The target is an ArsR family transcriptional regulator from Halococcus, or possibly one domain of it: MHPTSDGANERAPDDGCSADGSGFADAAKAVPEPVRRLIRGTHNDRGLGLLLTIDDRGGVPVRELLRDDLCESDLHGLCGELRAAGLLEPYEVAGERGYRTTETAHEALERLHAT

The starting binder is an antibody Fv, with heavy and light variable domains: VH: EVQLVQSGPELKKPGASVKVSCKASGYLLSRDRINWVRQAPGQGLEWMGWIKVGTGRTTYADDFKGRFVFSLDTSVSTAYLQISSLKAEDTAVYYCERRSGTFNWGQGTLVTVSS VL: DIQVTQSPSSLSASVGDRVTITCITSTDVKHWLNWYQQKPGKVPKLLISGASSLQPGVPSRFSGSGSGTDFTLTISSLQPEDVATYYCLQDKSYPATFGQGTKVEIK

A model of the two together, with the target as the first chain:
């Protein structure tokens, strides 16, 4: 009977578990990359709805997105997430700061309409 | 600055076809859409539908499903409206509009259908 | 399809008058309503996008207001060059829908 020492932090080396999860990431490649990016970048219906709204119009000034439906901090949060995912980019609309969808986002959204 | 230049006036007989062109002075982006708008003499504006540049995907208003076909030739930055089986009630000015966040209108094309 | 009812169909006013044009939509379009001006023999020109966003180069006497289903275009002091037909357009849902137009004249 050999009691184990508890005083030294010991982790077992990799005992058959892949730490990076690459096997599951490979399975996701059945979905086209633009659509995977759409999934990763839109966390809820508001983010997807915002992206669709901007894509549908070719670009929208920030002032037109700041309406009673969406407070300023929520808008900046959603736009920040979409930009980080490569789905949204800054775009000057009629002399005002605004956004438009990236080509990646547009492609992903068009693939969704085709289904 | 993008300009849209439409083809010249057309005089047609009932039953014929017409193809109106709408040439952009600049490159059409895949995210752009081209809207078509009709205005019969002395009448208001009617939204006919749009075509997306990148995919060629179209949407038609109910009154324009069938004989009205939108198309693109992106190699020459040109959108087209084809109307088949022309009727006297198709007599109108047809406008194209490029949506890229801004609203750029062509000058209009008069199509006259008379016996 | 969203119906858009524009009123009045026509109006006649004096130079300097305040002019109001109304559009009512059959369903909630949020703020996605545009206003166009079409002078006789000319192509339509966008005045206001998103219910209230005045386009560059449009005189400040033009303003838009409203959200949801009720929208107003206001000309605070009518000028002779404002003789035109005015249209609203909802583009929240496709098919997009124009109002019938309001013809504005100087009496």

The site is rich in charge. Target helices supply Asp55, Asp56, Arg57, Glu64, Arg67, Glu103, His106 and Glu110, while strands supply Glu89, Tyr91, Val93 and Arg100. Numbering is sequential along each chain, with no antibody scheme applied.

All structures and binding changes here come from a model's predictions; none is measured. Each mutant is made from, and compared with, the best design so far, called the template.

Light-chain His31 rests against target Glu64 and Arg67 and hydrogen-bonds to the Glu64 backbone. Changing His31 to Arg would impair recognition of the target. True?

Prediction: True, recognition is expected to suffer, and the template stays. The model cannot place this mutant reliably, so contacts offer no explanation. Repulsion from target Arg67 is one possibility.

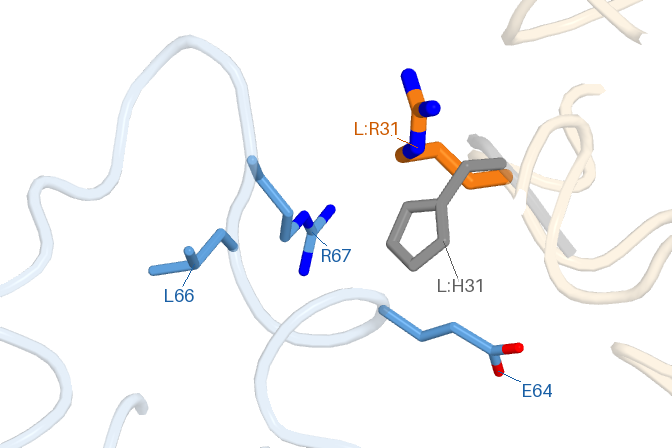
Light-chain His31 to Arg near target Glu64, Leu66 and Arg67, with the old side chain gray, the new one orange and target residues blue. Throughout, dashed lines are the polar contacts of just the one model drawn; some don't hold up in repeat predictions, and the text doesn't count them.

Heavy-chain Arg31 forms salt bridges with target Glu89 and Glu103, and heavy-chain Lys52 does so with target Asp55 and Glu110. True or false: a mutant combining Arg31 to Asp with Lys52 to Arg would outperform the template?

Prediction: False, it is predicted to underperform, and both replacements are dropped. Its pose is uncertain. Pointing an acid at two glutamates seems the likelier problem, since position 52 keeps its positive charge, but this pair cannot separate the effects.

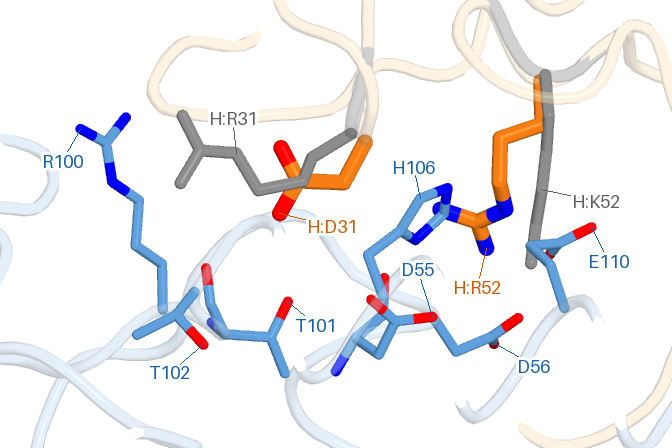
Heavy-chain Arg31 to Asp and Lys52 to Arg, overlaid on the template's pose, with target Asp55, Arg100, His106 and Glu110.

Light-chain Trp32 lies against target Thr53, Arg57, Val60 and Glu64, while its neighbor His31 touches target Glu64 and Arg67. Is His31 to Glu, together with Trp32 to Gln, likely to strengthen binding?

Prediction: No, modelled binding weakens greatly, and the template stands. No dependable pose emerges. Glutamine probably cannot match the broad packing surface of tryptophan, and the new glutamate may repel target Glu64. Either or both could be responsible.

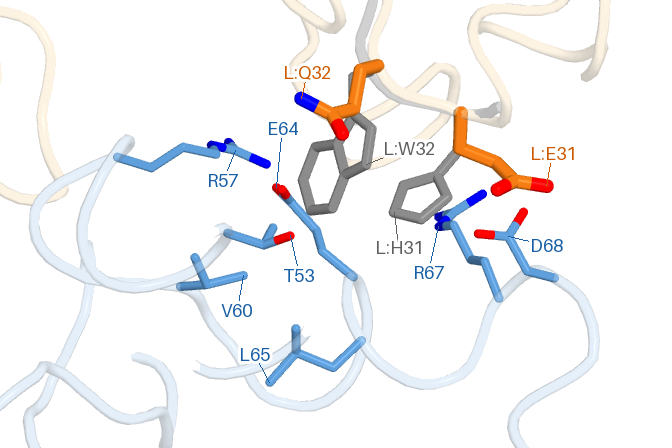
Light-chain His31 to Glu and Trp32 to Gln, with target Thr53, Arg57, Val60, Glu64 and Arg67.

Light-chain Ser49, a framework residue, hydrogen-bonds to target Glu64. Does the Ser49 to Asp mutant outperform the template at binding?

Prediction: No, it is computed to underperform by a wide margin and is set aside. Its placement is unresolved, but chemistry suggests a cause: serine can donate a hydrogen bond to a carboxylate, whereas a charged aspartate repels it.

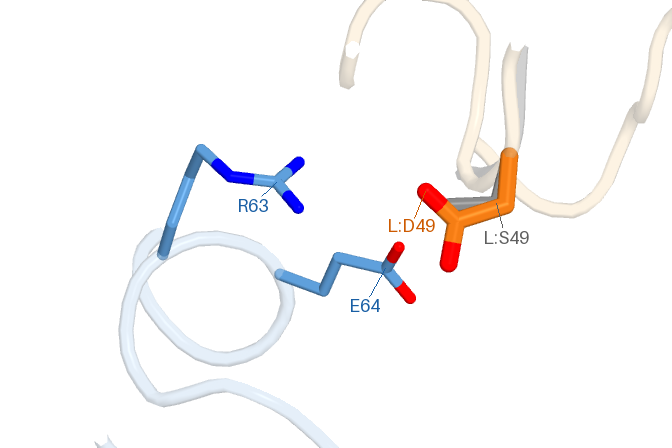
Light-chain Ser49 to Asp beside target Arg63 and Glu64.

Heavy-chain Thr55 touches target Glu110 and hydrogen-bonds to it. Changing Thr55 to Glu would impair recognition. True?

Prediction: Not true; predicted recognition improves, and this mutant becomes the template. Glu55 still touches target Glu110 and now hydrogen-bonds to target His106, while light-chain Ser53 loses its packing against target Glu64. The new bond may outweigh the cost of putting two acids close together, though these mixed contacts do not settle the reason.

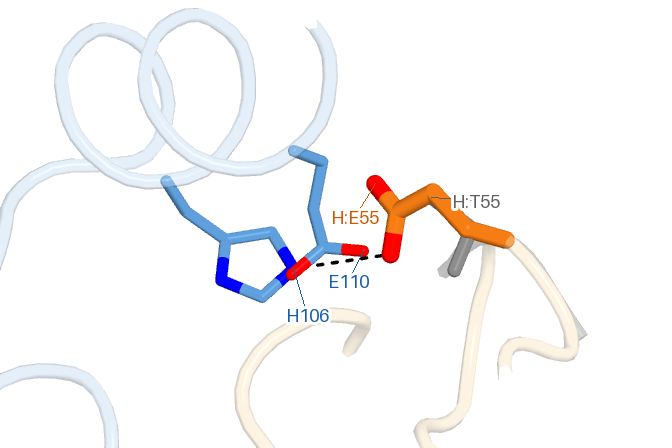
Heavy-chain Thr55 to Glu with target His106 and Glu110.

Besides its salt bridges, heavy-chain Arg31 lies along target Arg100, Glu103 and His106 and hydrogen-bonds to the backbone of target Thr101. True or false: the Arg31 to Ser mutant would outperform the template?

Prediction: False, it is expected to fall far short, so Arg31 stays. The model finds no trustworthy pose. A short, neutral serine presumably supplies neither the reach nor the charge that these contacts need.

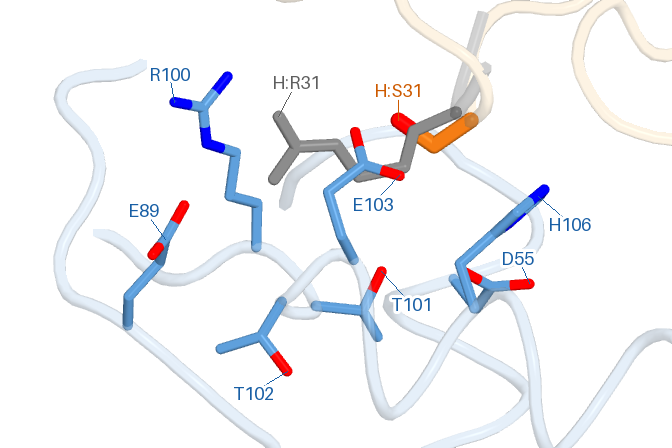
Heavy-chain Arg31 to Ser, overlaid on the template's pose, with target Glu89, Arg100, Thr101, Glu103 and His106.

Heavy-chain Gly101, in CDR-H3, makes a backbone-to-backbone hydrogen bond with target Arg57. Is Gly101 to Leu likely to strengthen binding?

Prediction: No, it is predicted to weaken binding, and glycine is retained. Leucine nestles against target Gly59, Val60, Pro61, Tyr91, Glu92 and Val93, but the backbone bond disappears, as does one from heavy-chain Ser100 to target Tyr91. The bulk probably displaces the loop, so added packing need not mean a better fit.

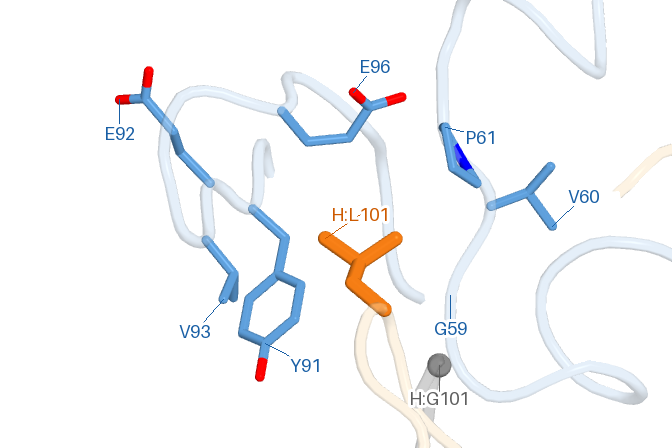
Heavy-chain Gly101 to Leu among target Gly59, Val60, Pro61, Tyr91, Glu92 and Val93.

Heavy-chain Arg31 engages target Glu89, Glu103 and the Thr101 backbone. Does the Arg31 to Gln mutant outperform the template at binding?

Prediction: No, its computed binding is much poorer, and the template is unchanged. There is no reliable pose to inspect. Glutamine is longer than serine and can donate hydrogen bonds, which suggests that polarity alone cannot stand in for arginine's charged tip.

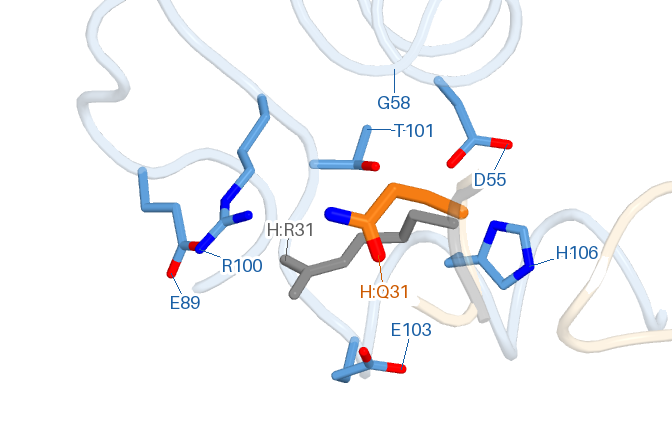
Heavy-chain Arg31 to Gln, overlaid on the template's pose, with target Glu89, Arg100, Thr101 and Glu103.

Heavy-chain Leu29 only grazes target Arg100. Changing Leu29 to Asp would impair recognition. True?

Prediction: Not true; modelled recognition improves, and Asp29 joins Glu55 in the template. It forms a salt bridge with target Arg100, which probably explains the gain despite the like charge of target Glu103 nearby.

Other contacts shift too. Heavy-chain Lys52 takes over the salt bridge to target Asp56 from heavy-chain Arg33. The backbone of heavy-chain Gly101 now bonds to target Tyr91 and Ala94, while heavy-chain Ser100 lets go of that tyrosine.

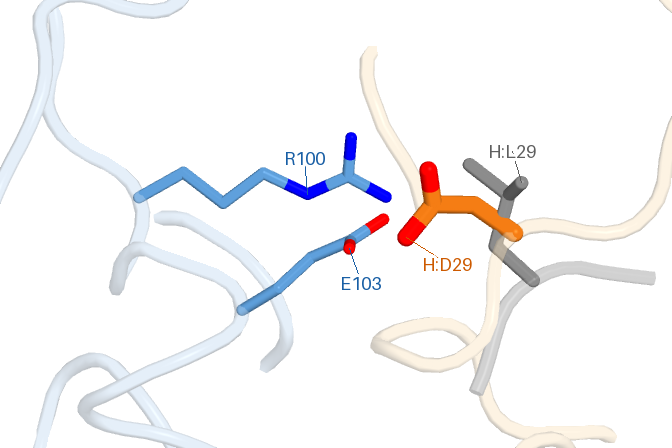
Heavy-chain Leu29 to Asp near target Arg100 and Glu103.

In this template, heavy-chain Arg33 hydrogen-bonds to the backbone of target Asp56, and heavy-chain Glu55 rests on target Glu110. True or false: Arg33 to Leu plus Glu55 to Ser would outperform the template?

Prediction: True, the pair is predicted to bind better, and both replacements enter the template. Leu33 packs against target Asp56 and Arg57, and Ser55 hydrogen-bonds to target Glu110. Among other shifts, heavy-chain Arg31 gains contact with target Thr102 but loses its salt bridge to target Glu103. Leucine may suit the carbon portions of the charged side chains, and serine may relieve repulsion between acids, but neither can be credited alone.

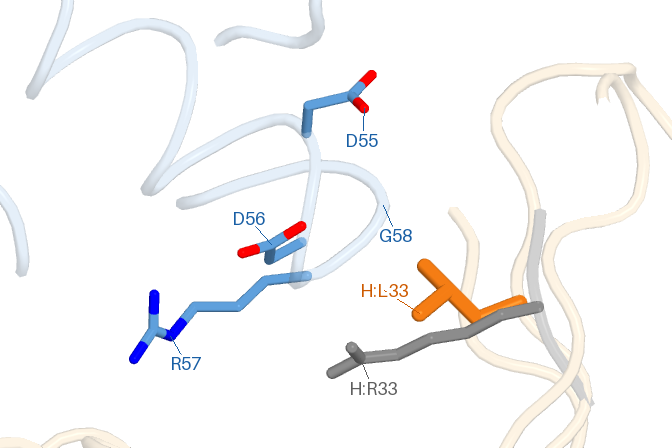
Heavy-chain Arg33 to Leu with target Asp55, Asp56, Arg57 and Gly58.

Heavy-chain Arg31 now pairs with target Glu89 and lies along target Arg100, Thr102, Glu103 and His106, while heavy-chain Leu33 touches target Asp56 and Arg57. Is Arg31 to His, combined with Leu33 to Arg, likely to strengthen binding?

Prediction: No, expected binding drops sharply, and neither is kept. The histidine preserves much of the packing and the bond to the target Thr101 backbone, but lacks the Glu89 salt bridge. Arg33 regains a salt bridge to target Asp56 as heavy-chain Lys52 loses its own. Lost charge at position 31 fits the earlier mutants, though removing Leu33 may also contribute.

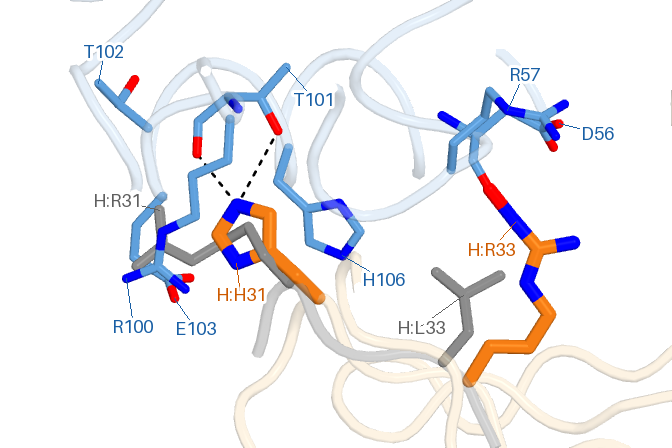
Heavy-chain Arg31 to His and Leu33 to Arg, with target Asp56, Arg57, Arg100, Thr101 and His106.

Heavy-chain Lys52 forms salt bridges with target Asp55, Asp56 and Glu110, while heavy-chain Ser100 just brushes target Gly58, Tyr91 and Val93. Does a mutant with Lys52 to Arg and Ser100 to Gly outperform the template?

Prediction: No, the two are predicted to perform alike, so the template stays. Arg52 keeps the bridges to target Asp55 and Glu110, loses the one to Asp56 and adds a bond to the Asp55 backbone. Gly100 remains in marginal contact. Either positive side chain appears to suit this acidic patch.

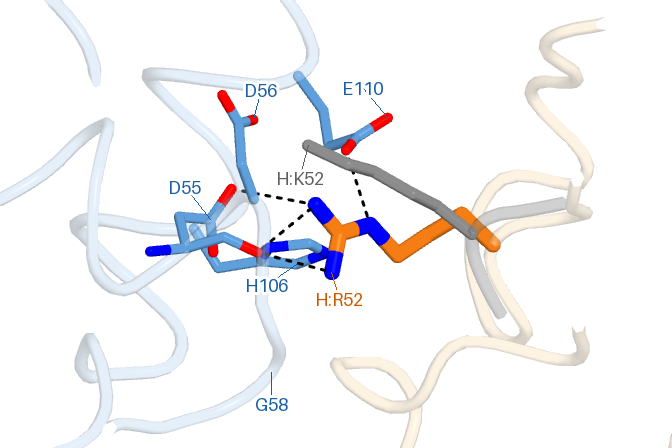
Heavy-chain Lys52 to Arg with target Asp55, Asp56, His106 and Glu110.

Light-chain Ala51 sits in CDR-L2 and makes no consistent contact with the target. Changing Ala51 to Leu would impair recognition. True?

Prediction: Not true; computed recognition holds steady, and the replacement is not adopted. Leucine makes no lasting contact either, so it probably has little to add or disturb.

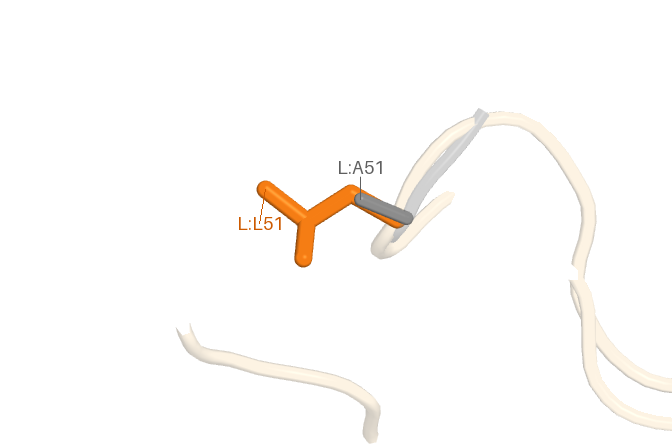
Light-chain Ala51 to Leu, with no target residue near enough to draw.

Heavy-chain Ser55 hydrogen-bonds to target Glu110, and light-chain Lys92 scarcely reaches target Arg57. True or false: Ser55 to His plus Lys92 to Glu would outperform the template?

Prediction: False, the model predicts a tie, and the template holds. His55 gives up the hydrogen bond and lies against target Glu107 and Glu110. Light-chain Glu92 forms no salt bridge with target Arg57, despite their opposite charges. Elsewhere, heavy-chain Asp32 gains a bridge to target Arg100 and heavy-chain Gly101 loses its backbone bonds, so gains and losses may cancel.

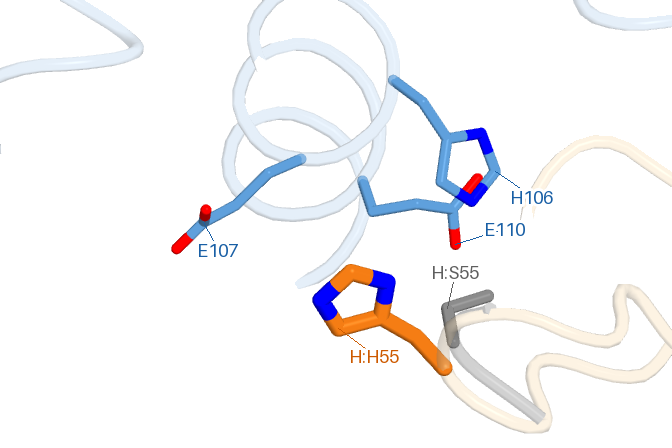
Heavy-chain Ser55 to His beside target His106, Glu107 and Glu110.

Heavy-chain Arg31 combines packing with a salt bridge to target Glu89 and a bond to the target Thr101 backbone. Is Arg31 to Ile likely to strengthen binding?

Prediction: No, predicted binding is far weaker, and arginine remains. Isoleucine still touches target Arg100 and His106 but makes neither polar interaction, and heavy-chain Lys52 loses its bridge to target Glu110. Nonpolar packing alone seems insufficient here.

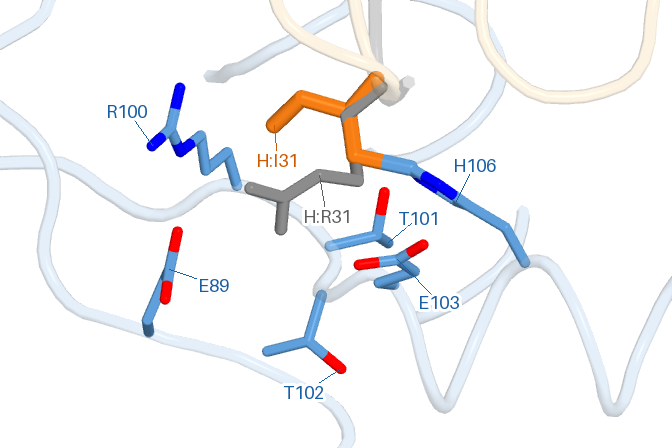
Heavy-chain Arg31 to Ile with target Glu89, Arg100, Thr101, Glu103 and His106.

The best design overall carries heavy-chain Leu29 to Asp, Arg33 to Leu and Thr55 to Ser, with the light chain unchanged. It is predicted to bind far better than the start, with moderate confidence in the modelled interface.

Its sequence is: VH: EVQLVQSGPELKKPGASVKVSCKASGYLDSRDLINWVRQAPGQGLEWMGWIKVGSGRTTYADDFKGRFVFSLDTSVSTAYLQISSLKAEDTAVYYCERRSGTFNWGQGTLVTVSS VL: DIQVTQSPSSLSASVGDRVTITCITSTDVKHWLNWYQQKPGKVPKLLISGASSLQPGVPSRFSGSGSGTDFTLTISSLQPEDVATYYCLQDKSYPATFGQGTKVEIK

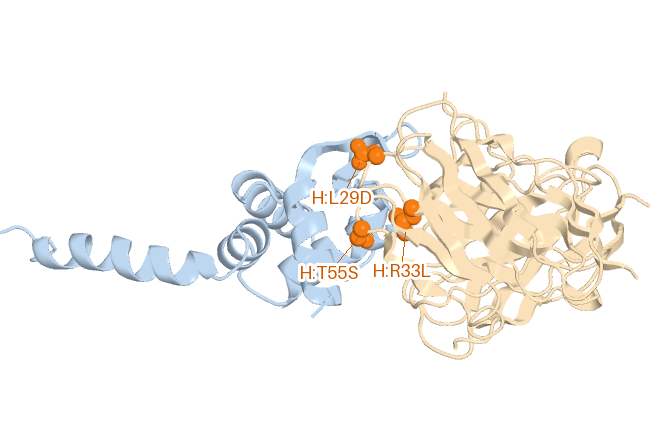
The whole final complex, with the target pale blue, the binder pale orange and side chains that differ from the start as orange spheres.

What does this target want from a binder? The predictions most clearly favor arginine at heavy-chain 31, reaching target Glu89 and the Thr101 backbone. Serine, glutamine and isoleucine there each cost a great deal. They also favor charges matched to local partners: aspartate at heavy-chain 29 beside target Arg100, and lysine or probably arginine at heavy-chain 52 facing target Asp55 and Glu110.

Leucine at heavy-chain 33, against target Asp56 and Arg57, is favored together with serine at heavy-chain 55, although position 55 appears to accept varied side chains. Light-chain His31 and Trp32 are worth keeping for their packing around target Arg67, Arg57 and Val60, with the evidence for tryptophan coming only from a paired replacement.

The predictions argue against an acid at light-chain 49 opposite target Glu64, an arginine at light-chain 31 beside target Arg67, and leucine-sized bulk at heavy-chain 101, where glycine seems to let the backbone approach the target closely enough to hydrogen-bond.